Researcher: The surface to be covered is a mostly helical patch, with adjoining loops and a short stretch of strand, on a PIN domain-containing protein from Candidatus Amesbacteria. The binder is a nanobody, numbered sequentially along its chain.

Target sequence: MNLVVDASVVLAVLLGEKENSKVVLTLAKAESLLSPMIIFYEVLNGLKYGVTRKRLIKEEAGEAWEKFRELGIEMIEQEGEAEAIFELACDRNISVYDAAYIVLAKKFKCQLLSLDKRLAELV

Starting nanobody: EVQLVESGGGLVEAGGSLRLSCVASGLRFSLFTMAWFRQVPGQEREFVSHIGWYNDSTYYADSVKGRFTISRDNAKNAMYLQMNELKPDDTAVYYCAALVLYDGPAIRPDEYDFWGQGTQVTVSS

Co-folded model of the target and the binder:
């Protein structure tokens, strides 16, 4: 089955909280991991934030980035879905970035895995 | 359904070699740290070796260092254990185990998510 994952889940997994076992097993059983292309920048920004707030050092952030690359997330272009993304963002009063995840999950008729339960419920 | 299937066990004379295989299905194999454990009847499962999901980092129990070599082939969803210079004390059922997205030391059986059925290795003196 396909699974859409967002940066909140990815960062939690990469930065090593041991109590994410259910989320981690859900990731590992998916046939495909999908995300909008924005996840690339969101993960980088999350790692940068961790370094500037001294929650990790640059070497740990570099290792986490390489682990991100090994997760095998397929980053999906959504050029043809701009209208749907914009309409959902307006209708639900969420960012277009969050709406991109929801629209992608609806398109592939699959779950959105997110630590923000409100977003997962909009799918 | 997740399955781990071991093979390659058998009877061998002390000083000999065996190569164990573990083939996995129903999971994204590349995201798992893979391990070998062994068990003698009446005893708890003993850690033998693991190989990391991220960078194929390897870790060995002291009793097998230098004699055993763990490896993996993600394209074949397989992990291997090359066992050289076998001793009677290596006689046990060998189990394949999988632990998702963890690359630290994991030497306790209760840390692992999935297990195979085991393959018998018997080393005669």
């Amino acid at each position: 089955m396909n699974l859409v994952v967002d940066a909140s889940v990815v960062l939690a997994v990469l930065l090593g909280e041991k109590e994410n076992s259910k989320v981690v097993l859900t990731l590992a059983k998916a046939e495909s991991l999908l995300s909008p292309m924005i996840i690339f920048y969101e993960v980088l920004n999350g790692l940068k934030y961790g370094v500037t707030r001294k929650r990790l050092i640059k070497e740990e952030a570099g290792e986490a980035w390489e682990k991100f690359r090994e997760l095998g997330i397929e980053m999906i272009e959504q050029e043809g879905e701009a209208e749907a993304i914009f309409e959902l963002a307006c209708d639900r009063n969420i960012s277009v970035y969050d709406a991109a995840y929801i629209v992608l999950a609806k398109k592939f008729k699959c779950q959105l895995l997110s630590l923000d339960k409100r977003l997962a419920e909009l799918v | 359904e997740v399955q781990l299937v071991e093979s390659g066990g058998g009877l061998v004379e002390a000083g000999g070699s065996l190569r164990l295989s573990c083939v996995a299905s129903g999971l994204r194999f590349s995201l798992f740290t893979m391990a070998w454990f062994r068990q003698v009847p009446g005893q708890e499962r003993e850690f033998v070796s693991h190989i990391g999901w991220y960078n194929d980092s390897t870790y060995y129990a002291d009793s097998v260092k230098g004699r055993f070599t763990i490896s993996r082939d993600n394209a074949k969803n397989a992990m291997y254990l090359q066992m050289n210079e076998l001793k009677p004390d290596d006689t046990a059922v060998y189990y394949c185990a999988a632990l998702v997205l963890y690359d630290g030391p994991a030497i306790r059986p209760d840390e692992y998510d999935f297990w195979g059925q085991g393959t018998q290795v018997t080393v005669s003196s």

Modeller: Every structure and binding effect here is computed from a prediction of the interface, and none is measured. Each step edits the nanobody and is compared with the parent sequence, the best design up to that point. The starting nanobody has no reliable placement on the target.

Researcher: What's the binding outcome of D103Y, in CDR3?

Modeller: A predicted reduction. An aromatic ring replaces a small acid, but neither version docks convincingly, so contacts can't explain the drop.

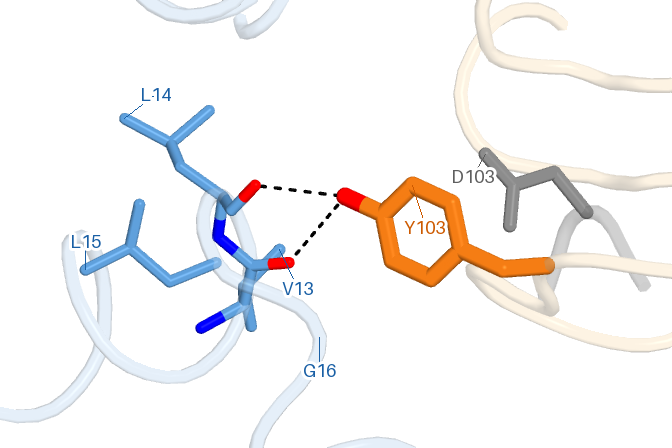
D103Y near target V13, L14, L15 and G16, with the old binder laid onto the new pose, the old side chain gray, the new one orange and target residues blue. These views use one predicted model apiece and draw its polar contacts as dashes; only those that persist from model to model count as bonds in the text.

Researcher: Would Y54K, in CDR2, be a gain or a loss for binding?

Modeller: Neither one, as modelled. Trading the ring for a flexible, positive side chain leaves the placement uncertain, and the parent sequence stays.

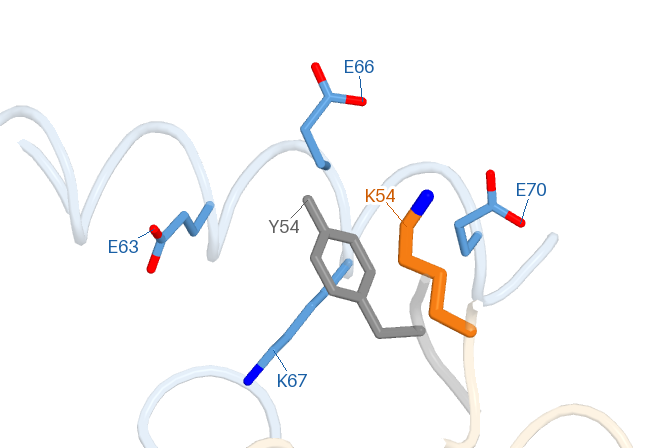
Y54K with target E63, E66, K67 and E70.

Researcher: Does D103N improve affinity?

Modeller: No, predicted affinity drops. Asparagine keeps roughly the shape of aspartate without its charge. Both replacements tried here remove the acid, so the charge may matter, though there is no dependable pose to show a partner.

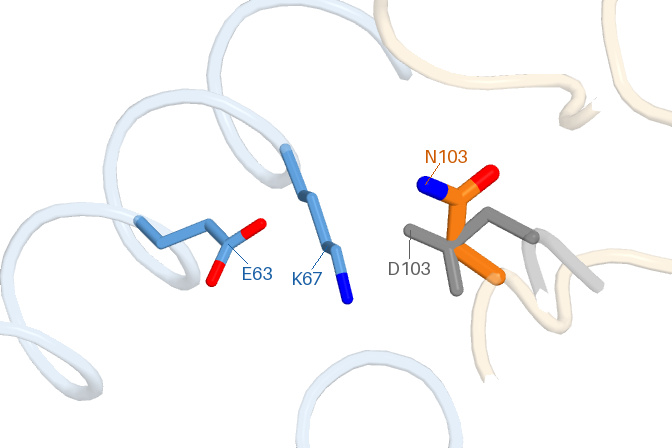
D103N with target E63 and K67.

Researcher: Does L31A, in CDR1, weaken or strengthen the association?

Modeller: It is predicted to weaken it. Alanine removes most of a hydrophobic side chain, but with both poses unsettled I can't point to a lost contact.

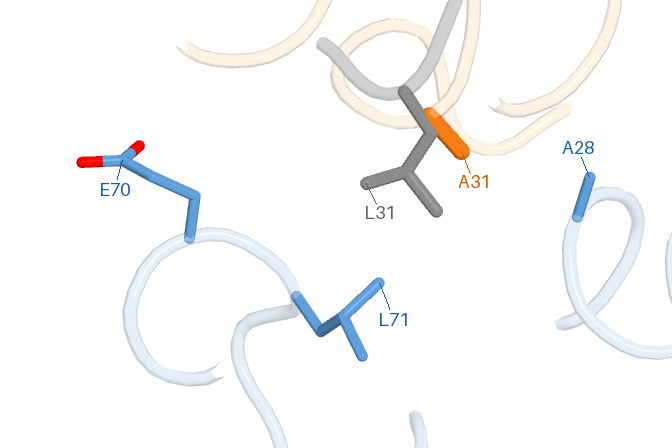
L31A with target A28, E70 and L71.

Researcher: What's the outcome of R28N, also in CDR1?

Modeller: No meaningful shift in predicted binding. The parent sequence has no clear pose, while the variant's N28 makes a backbone-to-backbone hydrogen bond with target A28. That bond needs no particular side chain, and the edit isn't kept.

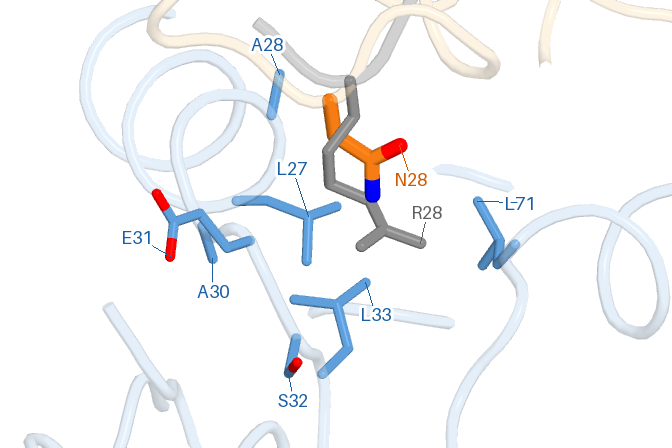
R28N with target L27, A28, A30, L33 and L71.

Researcher: Would Y54R+D103W be a gain or a loss?

Modeller: A computed loss. CDR2 gains a positive charge and CDR3 swaps its acid for a bulky ring, with the docking still unresolved. This fits the earlier losses at position 103, although either edit could be responsible.

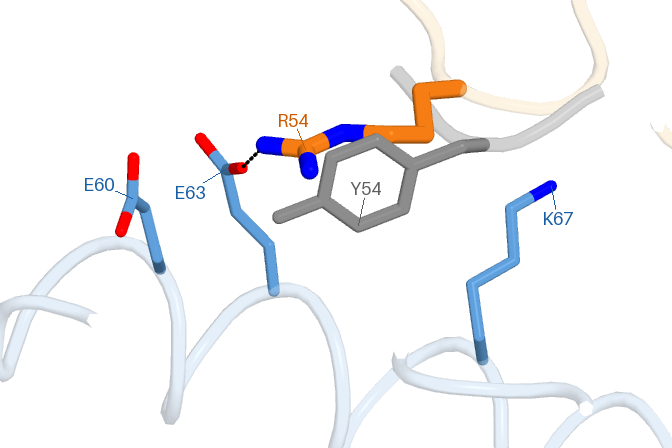
Y54R near target E60, E63 and K67, with the old binder laid onto the new pose.

Researcher: Tell me whether Y54L+V100L improves affinity.

Modeller: Yes, predicted affinity improves, and a definite pose emerges. Binder L54 rests against target K67, whose long hydrocarbon stem offers a nonpolar surface. In CDR3, L100 lies against the target's helical V24 and L25. Leucine reaches farther than valine, which may help it meet that hydrophobic pair, but the credit can't be divided. Both edits enter the parent sequence.

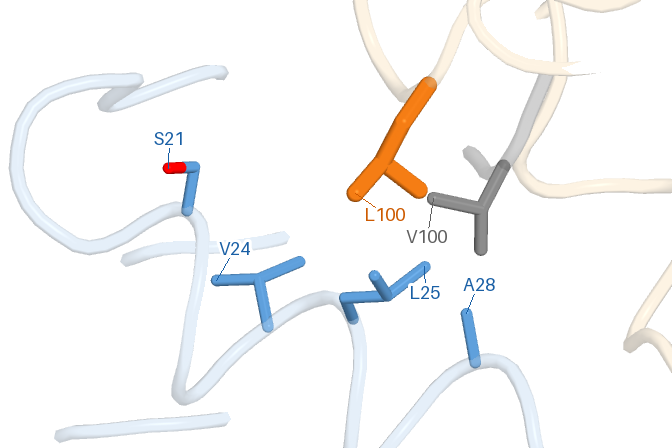
V100L with target S21, V24, L25 and A28.

Researcher: Does R28K weaken or strengthen the association?

Modeller: It weakens it greatly in the prediction. Binder R28 lies against target L27, A28 and L33, shares a backbone hydrogen bond with target A28, and also bonds to the backbone of target A30 and L71. With lysine, the pose becomes unreliable. Positive charge alone seems insufficient: arginine's flat guanidinium can donate hydrogen bonds across a wider span than lysine's single amine.

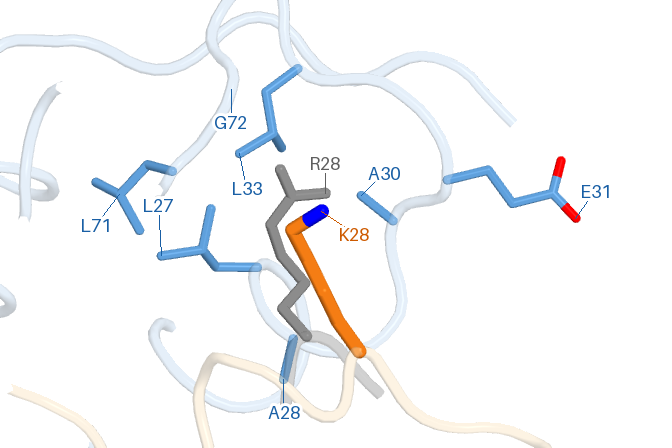
R28K with target L27, A28, A30, L33 and L71.

Researcher: What's the binding outcome of L27A+R28V?

Modeller: A large predicted reduction, with no trustworthy pose left. Binder L27 only grazes target A28, whereas valine at 28 gives up arginine's reach and side-chain hydrogen bonds. I suspect R28V, though this step doesn't isolate it.

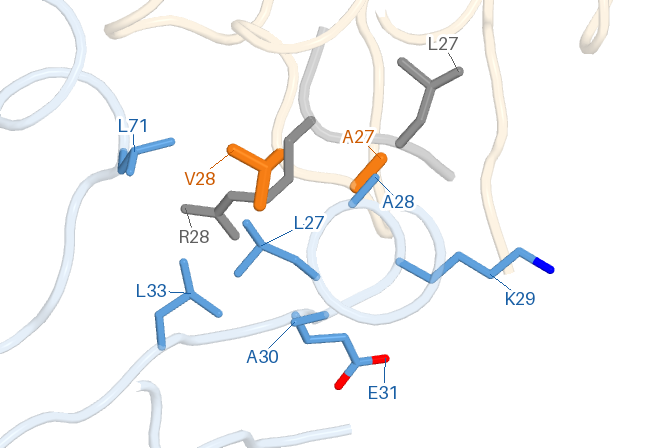
Binder edits L27A+R28V with target L27, A28, A30, L33 and L71.

Researcher: Would L101Q, in CDR3, be a gain or a loss?

Modeller: A predicted gain. Leucine touches target V13 and V24. Glutamine keeps the V24 contact and hydrogen-bonds to the backbone of V13, so its stem apparently supplies enough packing while its amide finds a polar partner. Elsewhere, binder R28 gains a bond to the backbone of target L27, and binder L31 meets target V13. Q101 is carried forward.

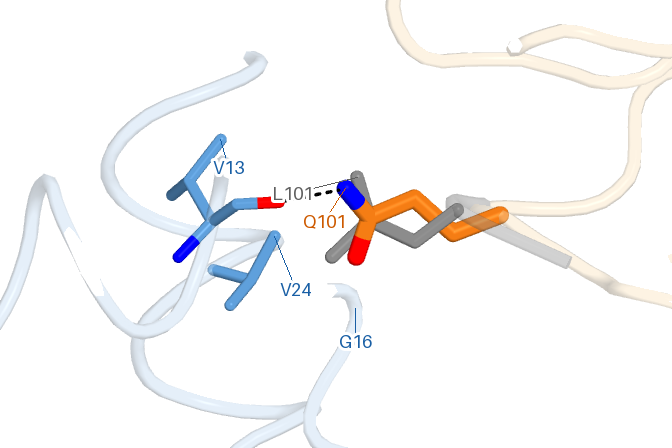
L101Q with target V13, G16 and V24.

Researcher: Does W53Y+F114K improve affinity?

Modeller: No, computed affinity drops sharply. In CDR2, W53 leans on target K67 and bonds to it through its own backbone, while F114 in CDR3 covers target L25. The variant has no settled placement. A smaller ring at 53, a charge facing the target's leucine, or both could account for that.

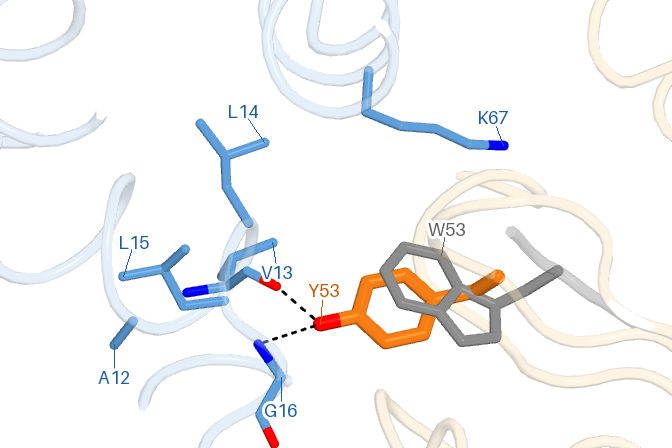
W53Y with target V13, L14, L15, G16 and K67.

Researcher: Does R28P weaken or strengthen the association?

Modeller: It is expected to weaken it severely. Arginine's bonds to the backbone of target L27, A28, A30 and L71 give way to an uncertain pose. Proline has neither a backbone NH nor a side-chain donor, and it restricts the loop's shape, all plausible handicaps here.

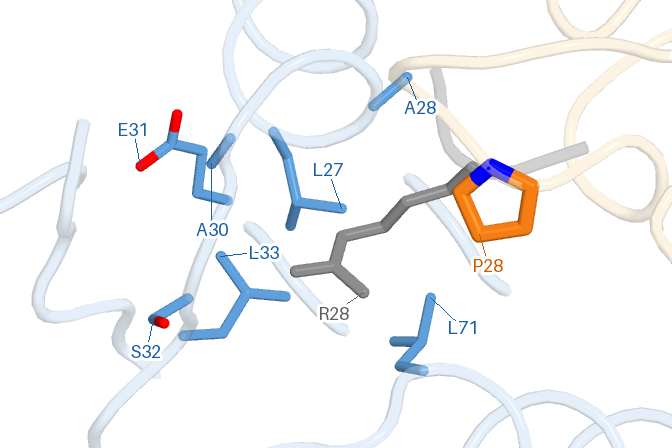
R28P near target L27, A28, A30, L33 and L71, with the variant laid onto the earlier design's pose.

Researcher: What's the outcome of R28Y+L100W?

Modeller: A large reduction in modelled binding, and the docking becomes doubtful. Tyrosine probably can't reproduce arginine's spread of hydrogen bonds, and tryptophan may be too bulky where leucine meets target V24 and L25. Since other edits at 28 do comparable harm alone, this says little about tryptophan.

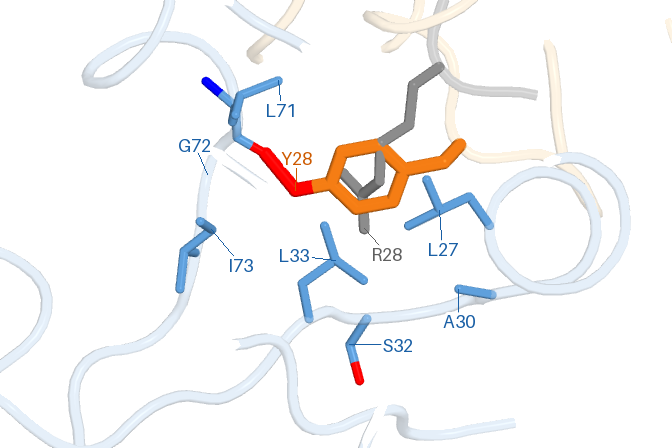
R28Y with target L27, A30, S32, L33 and L71.

Researcher: Would L27V+R28V be a gain or a loss?

Modeller: A heavy predicted loss, again without a credible pose. Binder position 27, which just brushes target A28, keeps more bulk than it does with alanine, yet the result is similar. The shared removal of R28 is the likelier cause.

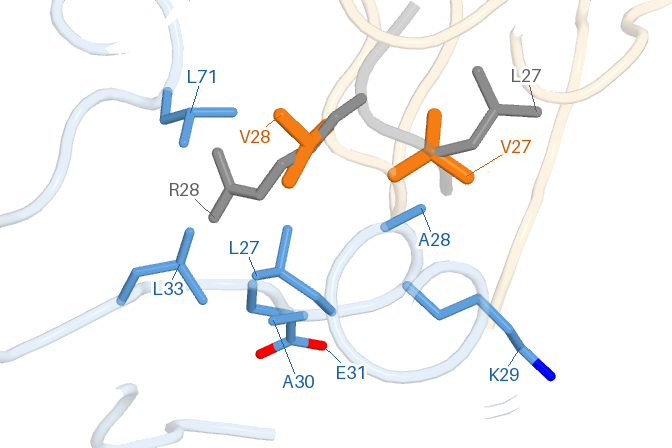
Binder edits L27V+R28V with target L27, A28, A30, L33 and L71.

Researcher: Tell me whether S30M, in CDR1, improves affinity.

Modeller: Yes, modelled affinity improves. The serine residue bonds through its backbone to target K67. Methionine trades that bond for packing against target K67, E70 and L71, and binder framework residue N74 gains a hydrogen bond to target E70. A long, flexible, nonpolar side chain seems to suit the leucine and the stems of the charged residues beside it. M30 joins the parent sequence.

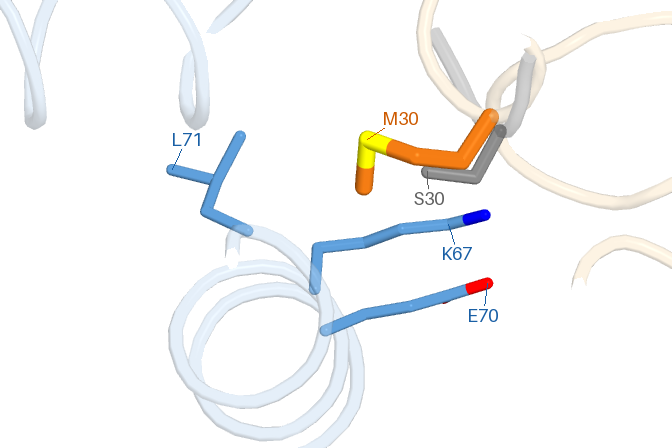
S30M with target K67, E70 and L71.

Researcher: Does L54K+D56G, in CDR2, weaken or strengthen the association?

Modeller: It strengthens it, by prediction. Binder L54 now only skims target K67, whereas K54 bonds to it through its own backbone, and binder W53 gains contact with target G16. Position 56 has no consistent target contact either way. The loop may sit differently with a flexible glycine or a more positive charge. Lysine at 54 makes little difference in the starting nanobody, so it can't be credited alone. Both edits are kept.

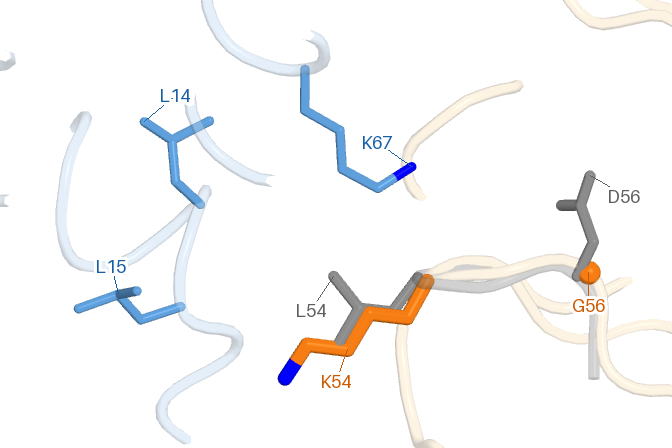
L54K+D56G with target L14, L15 and K67.

Researcher: What's the binding outcome of P105E+D113N?

Modeller: No meaningful shift is predicted. Neither CDR3 position holds a lasting contact with the target before or after, which may be why the edits are tolerated. The parent sequence is unchanged.

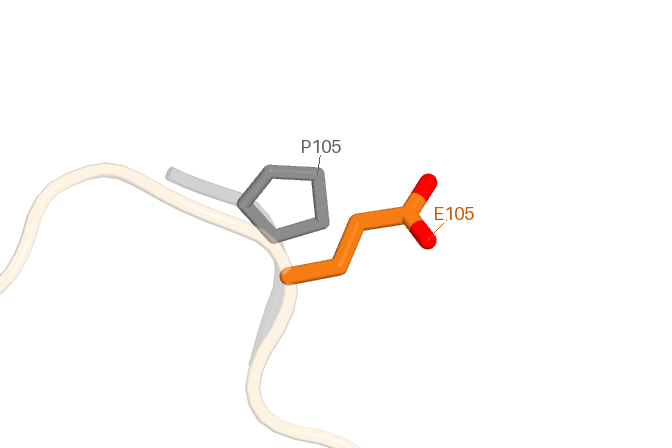
P105E, with no target residue close enough to be drawn.

Researcher: Would L100I+Q101H be a gain or a loss?

Modeller: A predicted loss. Isoleucine still meets target V24 and L25 but lacks leucine's contact with target S21. Histidine keeps the backbone bond to target V13 and the contact with V24, and adds packing against V13 and G16. Meanwhile, binder K54 loses its bond to target K67. Branching nearer the backbone at 100 or a stiff ring at 101 may shift the fit, so that extra local contact comes at a cost elsewhere. Neither edit is kept.

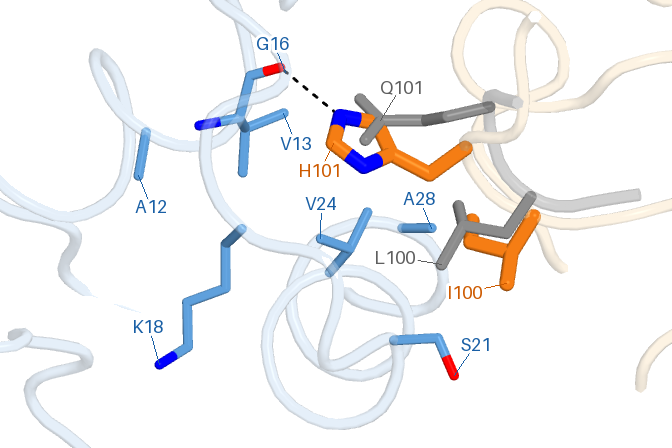
L100I+Q101H with target V13, G16, S21 and V24.

Researcher: Which design is best overall?

Modeller: The one carrying S30M+Y54K+D56G+V100L+L101Q relative to the start. Its predicted binding is far better than the starting nanobody's, with moderate confidence in the interface.

Its sequence: EVQLVESGGGLVEAGGSLRLSCVASGLRFMLFTMAWFRQVPGQEREFVSHIGWKNGSTYYADSVKGRFTISRDNAKNAMYLQMNELKPDDTAVYYCAALLQYDGPAIRPDEYDFWGQGTQVTVSS

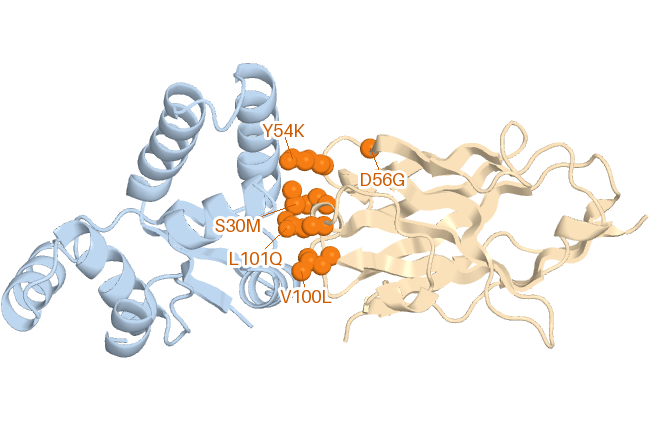
The whole final complex, with the target pale blue, the binder pale orange and side chains that differ from the start as orange spheres.

Researcher: What does this target want from a binder?

Modeller: Most clearly, the predictions favor arginine at binder position 28, reaching the backbone of target A30 and L71 while lying against A28 and L33. Beside it they favor nonpolar side chains: binder M30 against target K67, E70 and L71, and binder L31 against target V13, A28 and L71.

In CDR3, they favor leucine at 100 over target S21, V24 and L25, and glutamine at 101 to bond with the backbone of target V13. Binder F114 covers target L25, while W53 and the backbone of K54 in CDR2 engage target K67, with glycine nearby at binder 56. The evidence for those side chains, and for L100, comes from paired edits. Binder V2, F32, N74 and Y102 also contact the target, but their preferences are untested.

The predictions argue against replacing binder R28 once the pose is established, even with lysine, and against the pairs W53Y+F114K and L100I+Q101H. Judging from the starting nanobody, they also disfavor trimming L31 or removing the acid at 103.